Reshaping a Minibinder Against a Klebsiella MrkH-like Protein

A tyrosine on a helix marked the binding site of the target, an MrkH-like, YcgR-like domain-containing protein from Klebsiella pneumoniae. Its partner was an 84-residue minibinder. All structures and changes in binding described here were computed, and none was measured in the laboratory.

Target sequence: MTEGTIKTSKYEIIAIFREELRKRTEIEIFFNNTSIITQLTRVDFAEFHIQTHRKIPSGHKIRFLLHSDSGKIEFNAALTKHDNSGVDKGIRYAFSLPECLQVVQRRRDPRFRLRHEHDFLLPRPP

Starting binder sequence: MNRRYRLTVKLMNPGARGLMMRVVNFLGGKRVVNDRDIEDAVSFIRRDLRLDVEPLESPDGKTIIYQVFDSRDRLLFILIAKRL

The predicted pose of the binder on its target:
Amino acid sequence: MTEGTIKTSKYEIIAIFREELRKRTEIEIFFNNTSIITQLTRVDFAEFHIQTHRKIPSGHKIRFLLHSDSGKIEFNAALTKHDNSGVDKGIRYAFSLPECLQVVQRRRDPRFRLRHEHDFLLPRPP
Amino acid sequence: MNRRYRLTVKLMNPGARGLMMRVVNFLGGKRVVNDRDIEDAVSFIRRDLRLDVEPLESPDGKTIIYQVFDSRDRLLFILIAKRL
């Protein structure tokens, strides 16, 4: 229905990521047939960062899912850098900002009240 | 100090169109602005509209994104200033 909205503007992507950083949105990271959940720790003009104790492979793009309160934001991003923040903080990973985002509208459950689903990347009815 | 920018405004939340347009009108619809114009617009947003403004400057200093949030941390619109 309204799933699959794609955003390709660099400045809009940065702004979306910084909104999710500010909200401490859970980000799910998929690799090696498993996933982990963490949070964004930094967003700037070139990169976003996450932190985890898990070793994330390099060499190819990784699939991500941001669990925004209005929907899911799916994208792929390539690892650019990592360093150890300290034993108790895990590994800090930097990824290049994606060139596009796919926003998946949350499906309505027919057993509950119907409401226009808020997808912050889609126009909201007045 | 007297730098000029090309200013772009982008709506991020459709419900914020009215607020965004108040900023556009405050700037008189200018697409080229100086540092003072931007300072005045940010002050108008913070004081008169009572919204939160978060700037992010590019590493080369040539682009600044001003993100405008409401009190519930919802992103409303952005201003993009590109140095001329």

In the starting model, the binder's Thr63, Ile65, Ile78, Ile80 and Lys82 gathered around that tyrosine, Tyr11. Further along the target helix, Arg18 and Arg22 faced the binder's acidic Asp52, Glu54 and Asp73, while the target's Phe45, in a loop, met the binder's Leu56 and Pro59. Each trial mutated the current lead, initially this starting design, and was compared with it.

The first trial, E54D/I65M, left predicted affinity on par with the lead. On binder strand 3, the shorter Asp54 still formed salt bridges with the target's Arg18 and Arg22. On strand 4, Met65 kept the target's Tyr11 and Ile14 but exchanged Phe45 for Ala15 as the pose shifted. Preserving charge and hydrophobic character probably made the pair tolerable.

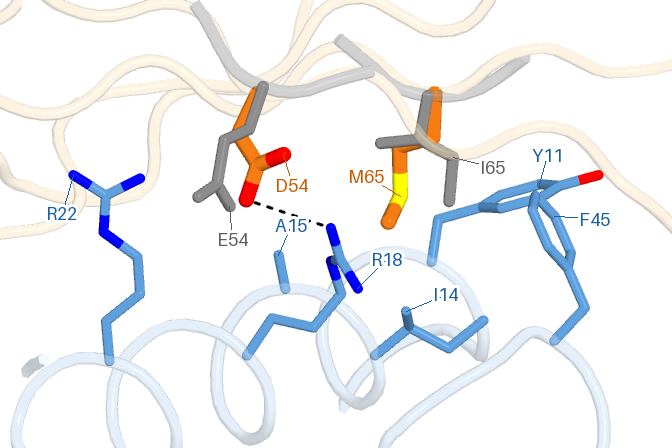
E54D/I65M beside target Tyr11, Ile14, Ala15, Arg18, Arg22 and Phe45, with old side chains gray, new ones orange and target residues blue. Only one of the repeated predictions is pictured each time, with dashes for its possible hydrogen bonds; the text counts only contacts that most of the models share.

For P14M/L56E, the predicted change in binding was negligible. Binder loop position 14 had no stable contact with the target before or after. On strand 3, Leu56 had rested against the target's Arg18, Asp44 and Phe45; Glu56 kept Phe45 and formed a salt bridge with Arg18. That pairing may have offset the lost packing.

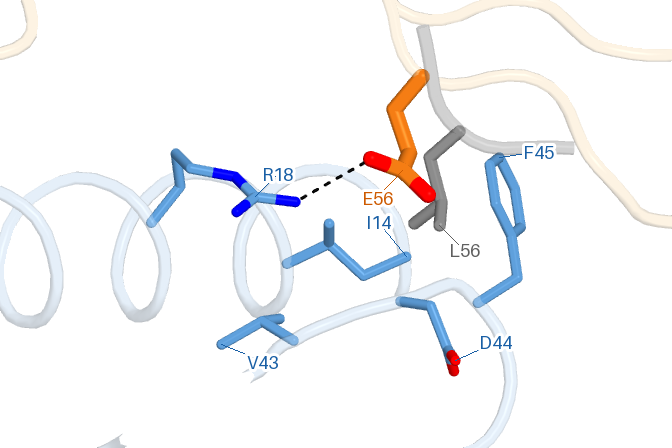
L56E with target Ile14, Arg18, Val43, Asp44 and Phe45.

E54Q/F69Y was expected to leave the complex about as stable as before. The binder's neutral Gln54 gave up the salt bridges to the target's Arg18 and Arg22, and only grazed the latter. On strand 4, Tyr69 lay against the target's Glu19 and Arg22 as phenylalanine had. The charge at position 54 thus seemed dispensable, at least alongside Tyr69.

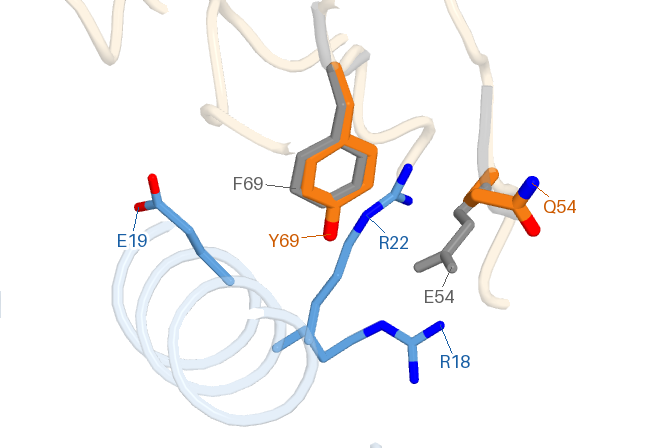
E54Q/F69Y with target Arg18, Glu19 and Arg22.

Introducing Q67E/F69R loosened the binder's modelled grip. On strand 4, Glu67 formed a salt bridge with the target's Arg18 but lost glutamine's contact with Ala15. Arg69 paired with the target's Glu19, yet brought positive charge close to Arg18 and Arg22. The pose shifted, and the binder's Asp52 lost its bridge to Arg22. Repulsion was a plausible cause, although the mutations were not separated.

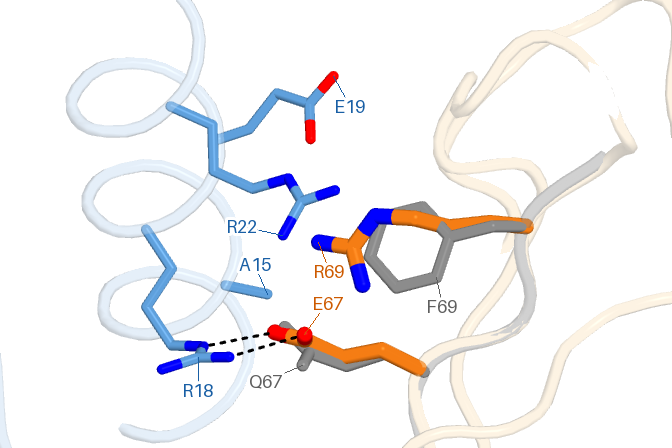
Q67E/F69R with target Ala15, Arg18, Glu19 and Arg22, the old binder overlaid on the new pose.

With Q67F, predicted affinity was gained. The binder's Gln67 had packed against the target's Ala15 and Arg18; in a shifted pose, phenylalanine kept these and also reached Ile14. The ring probably covered this largely nonpolar stretch of helix better than the amide had. This variant became the current lead.

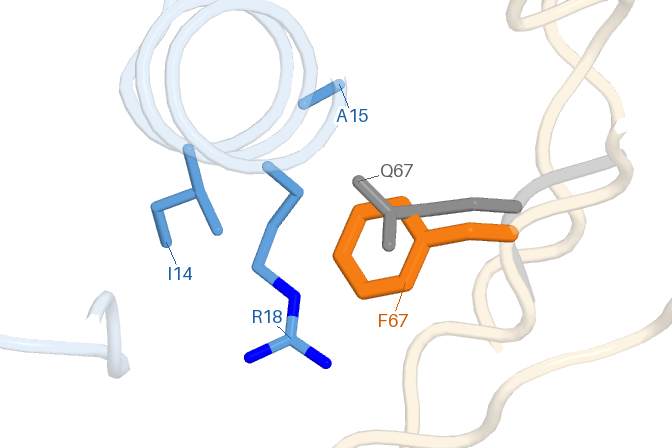
Q67F with target Ile14, Ala15 and Arg18.

R72N appeared to have little effect on predicted binding. The pose moved, but neither arginine nor asparagine at this binder loop position touched the target consistently, so there was little to gain or lose.

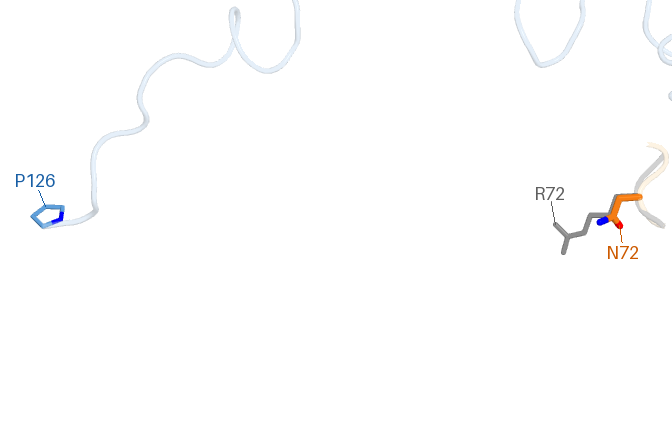
R72N with target Pro126.

In silico, the affinity of the L56N/E57K variant fell far below that of the lead. The binder's Leu56 had packed against the target's Asp44 and Phe45, whereas Asn56 retained only Phe45 in a shifted pose. Next to it, Lys57 merely brushed Phe45, as glutamate had. A small polar side chain may have covered the target loop poorly, but the charge reversal near an arginine-bearing surface could also have contributed.

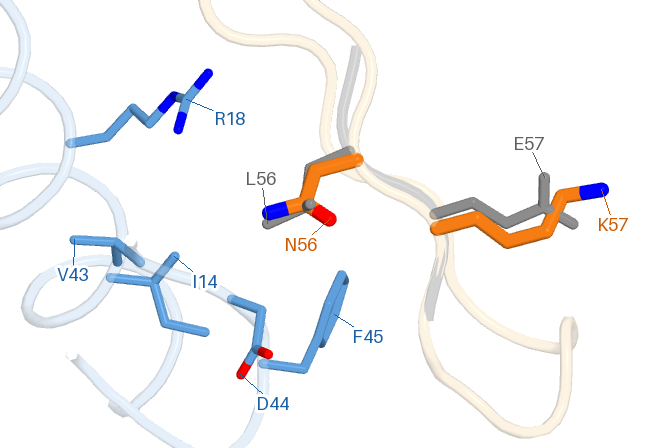
L56N/E57K with target Ile14, Arg18, Val43, Asp44 and Phe45.

For D73Y, the predicted change in binding was a decrease. In a binder loop, Asp73 had both packed against the target's Arg22 and formed a salt bridge with it. Tyrosine preserved only the packing. Because this mutation stood alone, it offered fairly direct evidence that the negative charge was useful here.

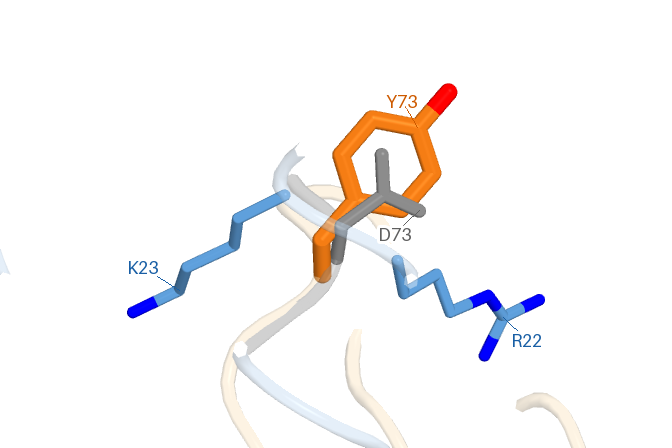
D73Y with target Arg22 and Lys23.

L56E/I78M was expected to weaken the complex. The binder's Glu56 again bridged to the target's Arg18 while touching Asp44 and Phase-neighbouring Phe45. On strand 5, Met78 extended isoleucine's contact with the target's Ala15 to Tyr11 and Glu12, and the pose shifted. These added contacts did not explain the decline. Glu56 had been tolerated earlier, which cast some suspicion on the flexible methionine, but the lead had since changed.

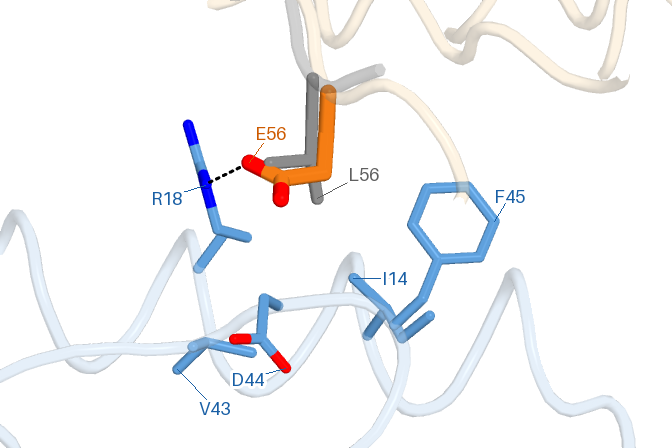
L56E with target Ile14, Arg18, Val43, Asp44 and Phe45.

Placing F67W on the lead greatly loosened its predicted hold on the target. Phe67 had fitted against the target's Ile14, Ala15 and Arg18, but with tryptophan the binder could not be positioned reliably. The larger indole may have exceeded the space between strand and helix, though no dependable structure was available to show this.

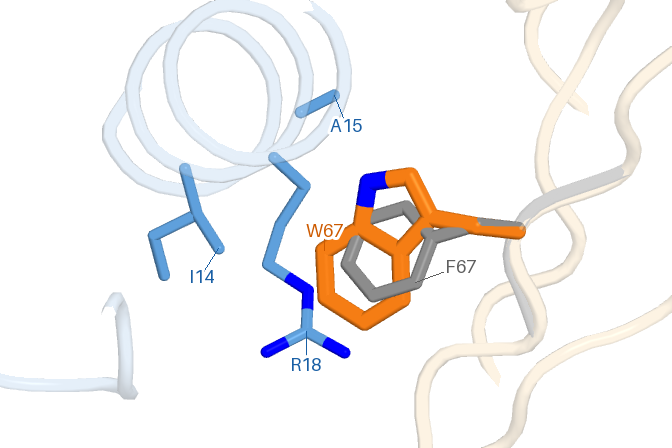
F67W overlaid on the earlier design's pose, with target Ile14, Ala15 and Arg18.

With E57L, predicted affinity was essentially neither gained nor lost. Leucine at this strand 3 position only skimmed the target's Phe45, just like glutamate. The binder evidently did not need an acid here, which made simple loss of that charge an unlikely explanation for the L56N/E57K result.

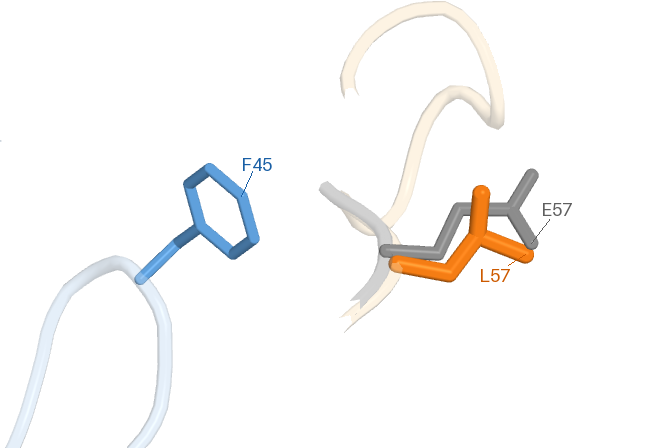
E57L with target Phe45.

I65L appeared to make little difference to modelled binding. Despite a shift in pose, the binder's Leu65 packed against the same target residues as isoleucine: Tyr11, Ile14 and Phe45. This hydrophobic patch seemed to accept different branching in a side chain of equal size.

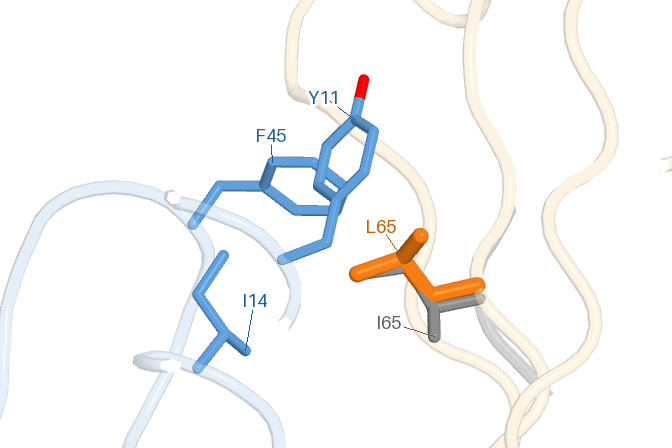
I65L with target Tyr11, Ile14 and Phe45.

The computed affinity of the P59V/R74M variant declined sharply. Both positions lay in binder loops, where Pro59 had rested on the target's Phe45 and Arg74 had made only glancing contact with Glu19 and Lys23. The variant gave no trustworthy pose. Proline's rigid ring may have shaped the loop against Phe45, but the effect of replacing the arginine could not be excluded.

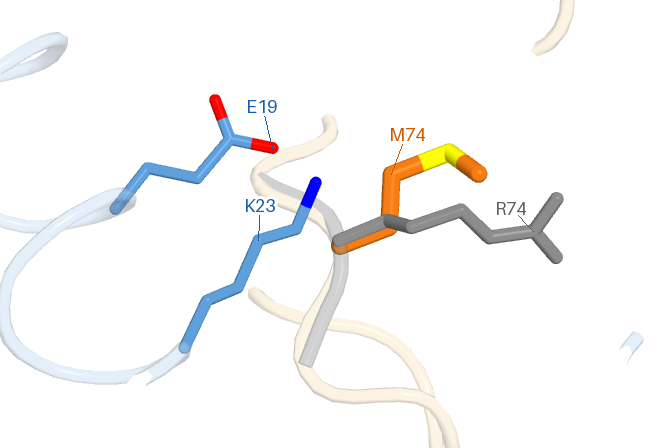
R74M overlaid on the earlier design's pose, with target Glu19 and Lys23.

For E54Y/I65V, the prediction was a large decrease in binding. The binder's Tyr54 lay against the target's Arg18, without glutamate's salt bridges to Arg18 and Arg22. The smaller Val65 kept the target's Tyr11 and Phe45 but no longer reached Ile14. Since Gln54 had been tolerated in an earlier pair, lost charge alone seemed insufficient; tyrosine's bulk, valine's shorter reach or both may have mattered.

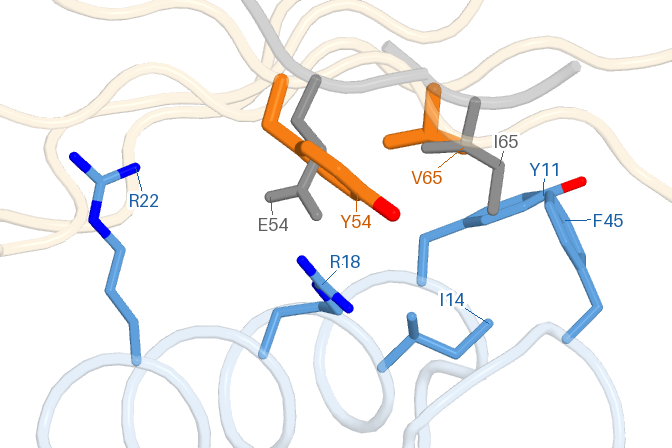
E54Y/I65V with target Tyr11, Ile14, Arg18, Arg22 and Phe45.

F67S/L76F was expected to strengthen the complex. Ser67 gave up the ring's packing on the target's Ile14, Ala15 and Arg18, keeping only a faint touch on Ala15. Position 76, on binder strand 5, had no lasting target contact as either residue. The pose shifted, however, bringing the binder's Phe69 against the target's Arg18 and its Ile78 against Glu12. The sheet may have settled differently on the helix, but neither mutation could be credited alone. This variant became the current lead.

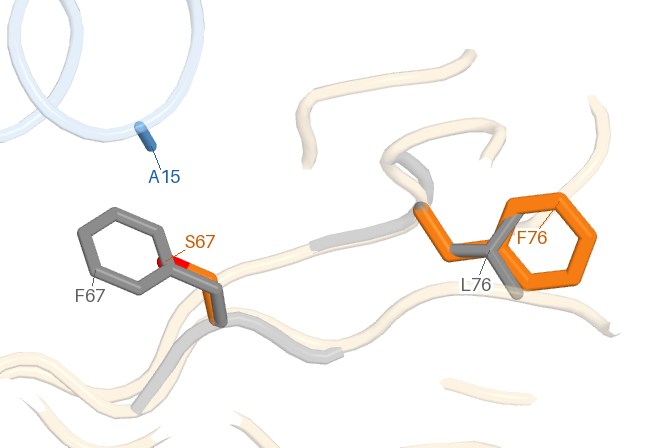
F67S/L76F with target Ala15, the old binder overlaid on the new pose.

Adding M20F left the predicted grip about the same. Neither methionine nor phenylalanine, on the binder's first helix, engaged the target steadily. Elsewhere, the binder's Glu54 gained packing on the target's Arg18, and Leu75 on Ile16, without evident benefit, so the mutation was not retained.

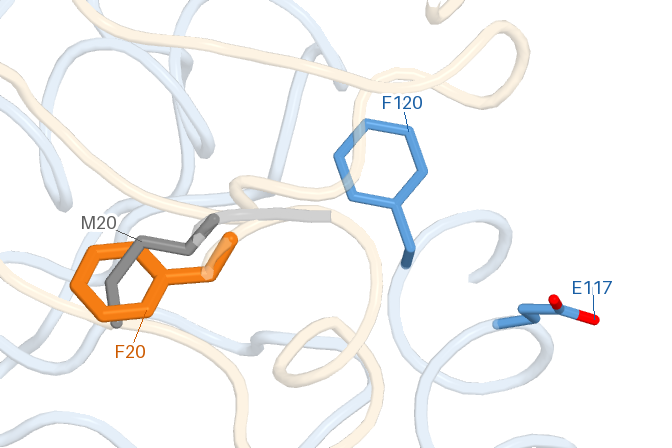
M20F with target Glu117 and Phe120.

The best design overall was therefore the F67S/L76F variant, which differed from the start by Q67S/L76F. Its predicted binding was far better than that of the starting design, and its interface was modelled with confidence.

Final binder sequence: MNRRYRLTVKLMNPGARGLMMRVVNFLGGKRVVNDRDIEDAVSFIRRDLRLDVEPLESPDGKTIIYSVFDSRDRLFFILIAKRL

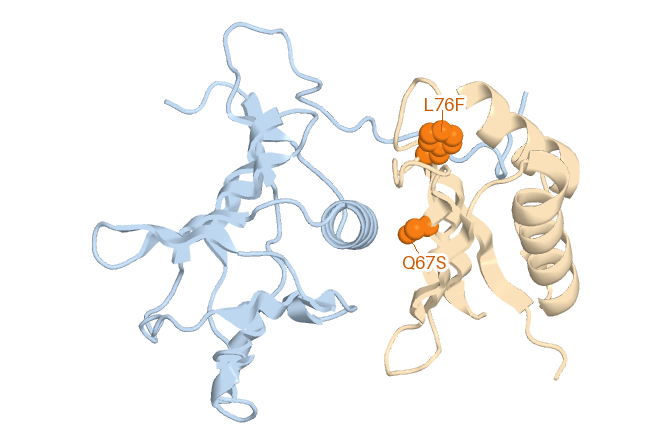
The whole final complex, with the target pale blue, the binder pale orange and side chains that differ from the start shown as orange spheres.

The predictions favored a binder that covered the target's Tyr11, Ile14 and Phe45 with nonpolar surface. Binder position 65 touched this whole patch and accepted isoleucine, leucine or, in a paired trial, methionine. Thr63, Ile78, Ile80 and Lys82 completed the binder's enclosure of Tyr11, while Leu56 and Pro59 lay against Phase-adjacent Phe45. Around the target's Arg18, Glu19 and Arg22, the predictions favored an aromatic ring at binder position 69 with acids nearby. The evidence was clearest for Asp73; position 54 also accepted aspartate or glutamine in paired trials, and Asp52 was never varied. Binder position 67 did well as phenylalanine, and better still as serine accompanied by Phe76, so maximal packing there was not required.

The clearest changes to avoid were tryptophan at binder position 67 and tyrosine in place of Asp73. Arginine at 69, asparagine at 56, valine at 59 or 65, tyrosine at 54 and methionine at 78 also warranted caution, although each lowered predicted binding only as part of a pair.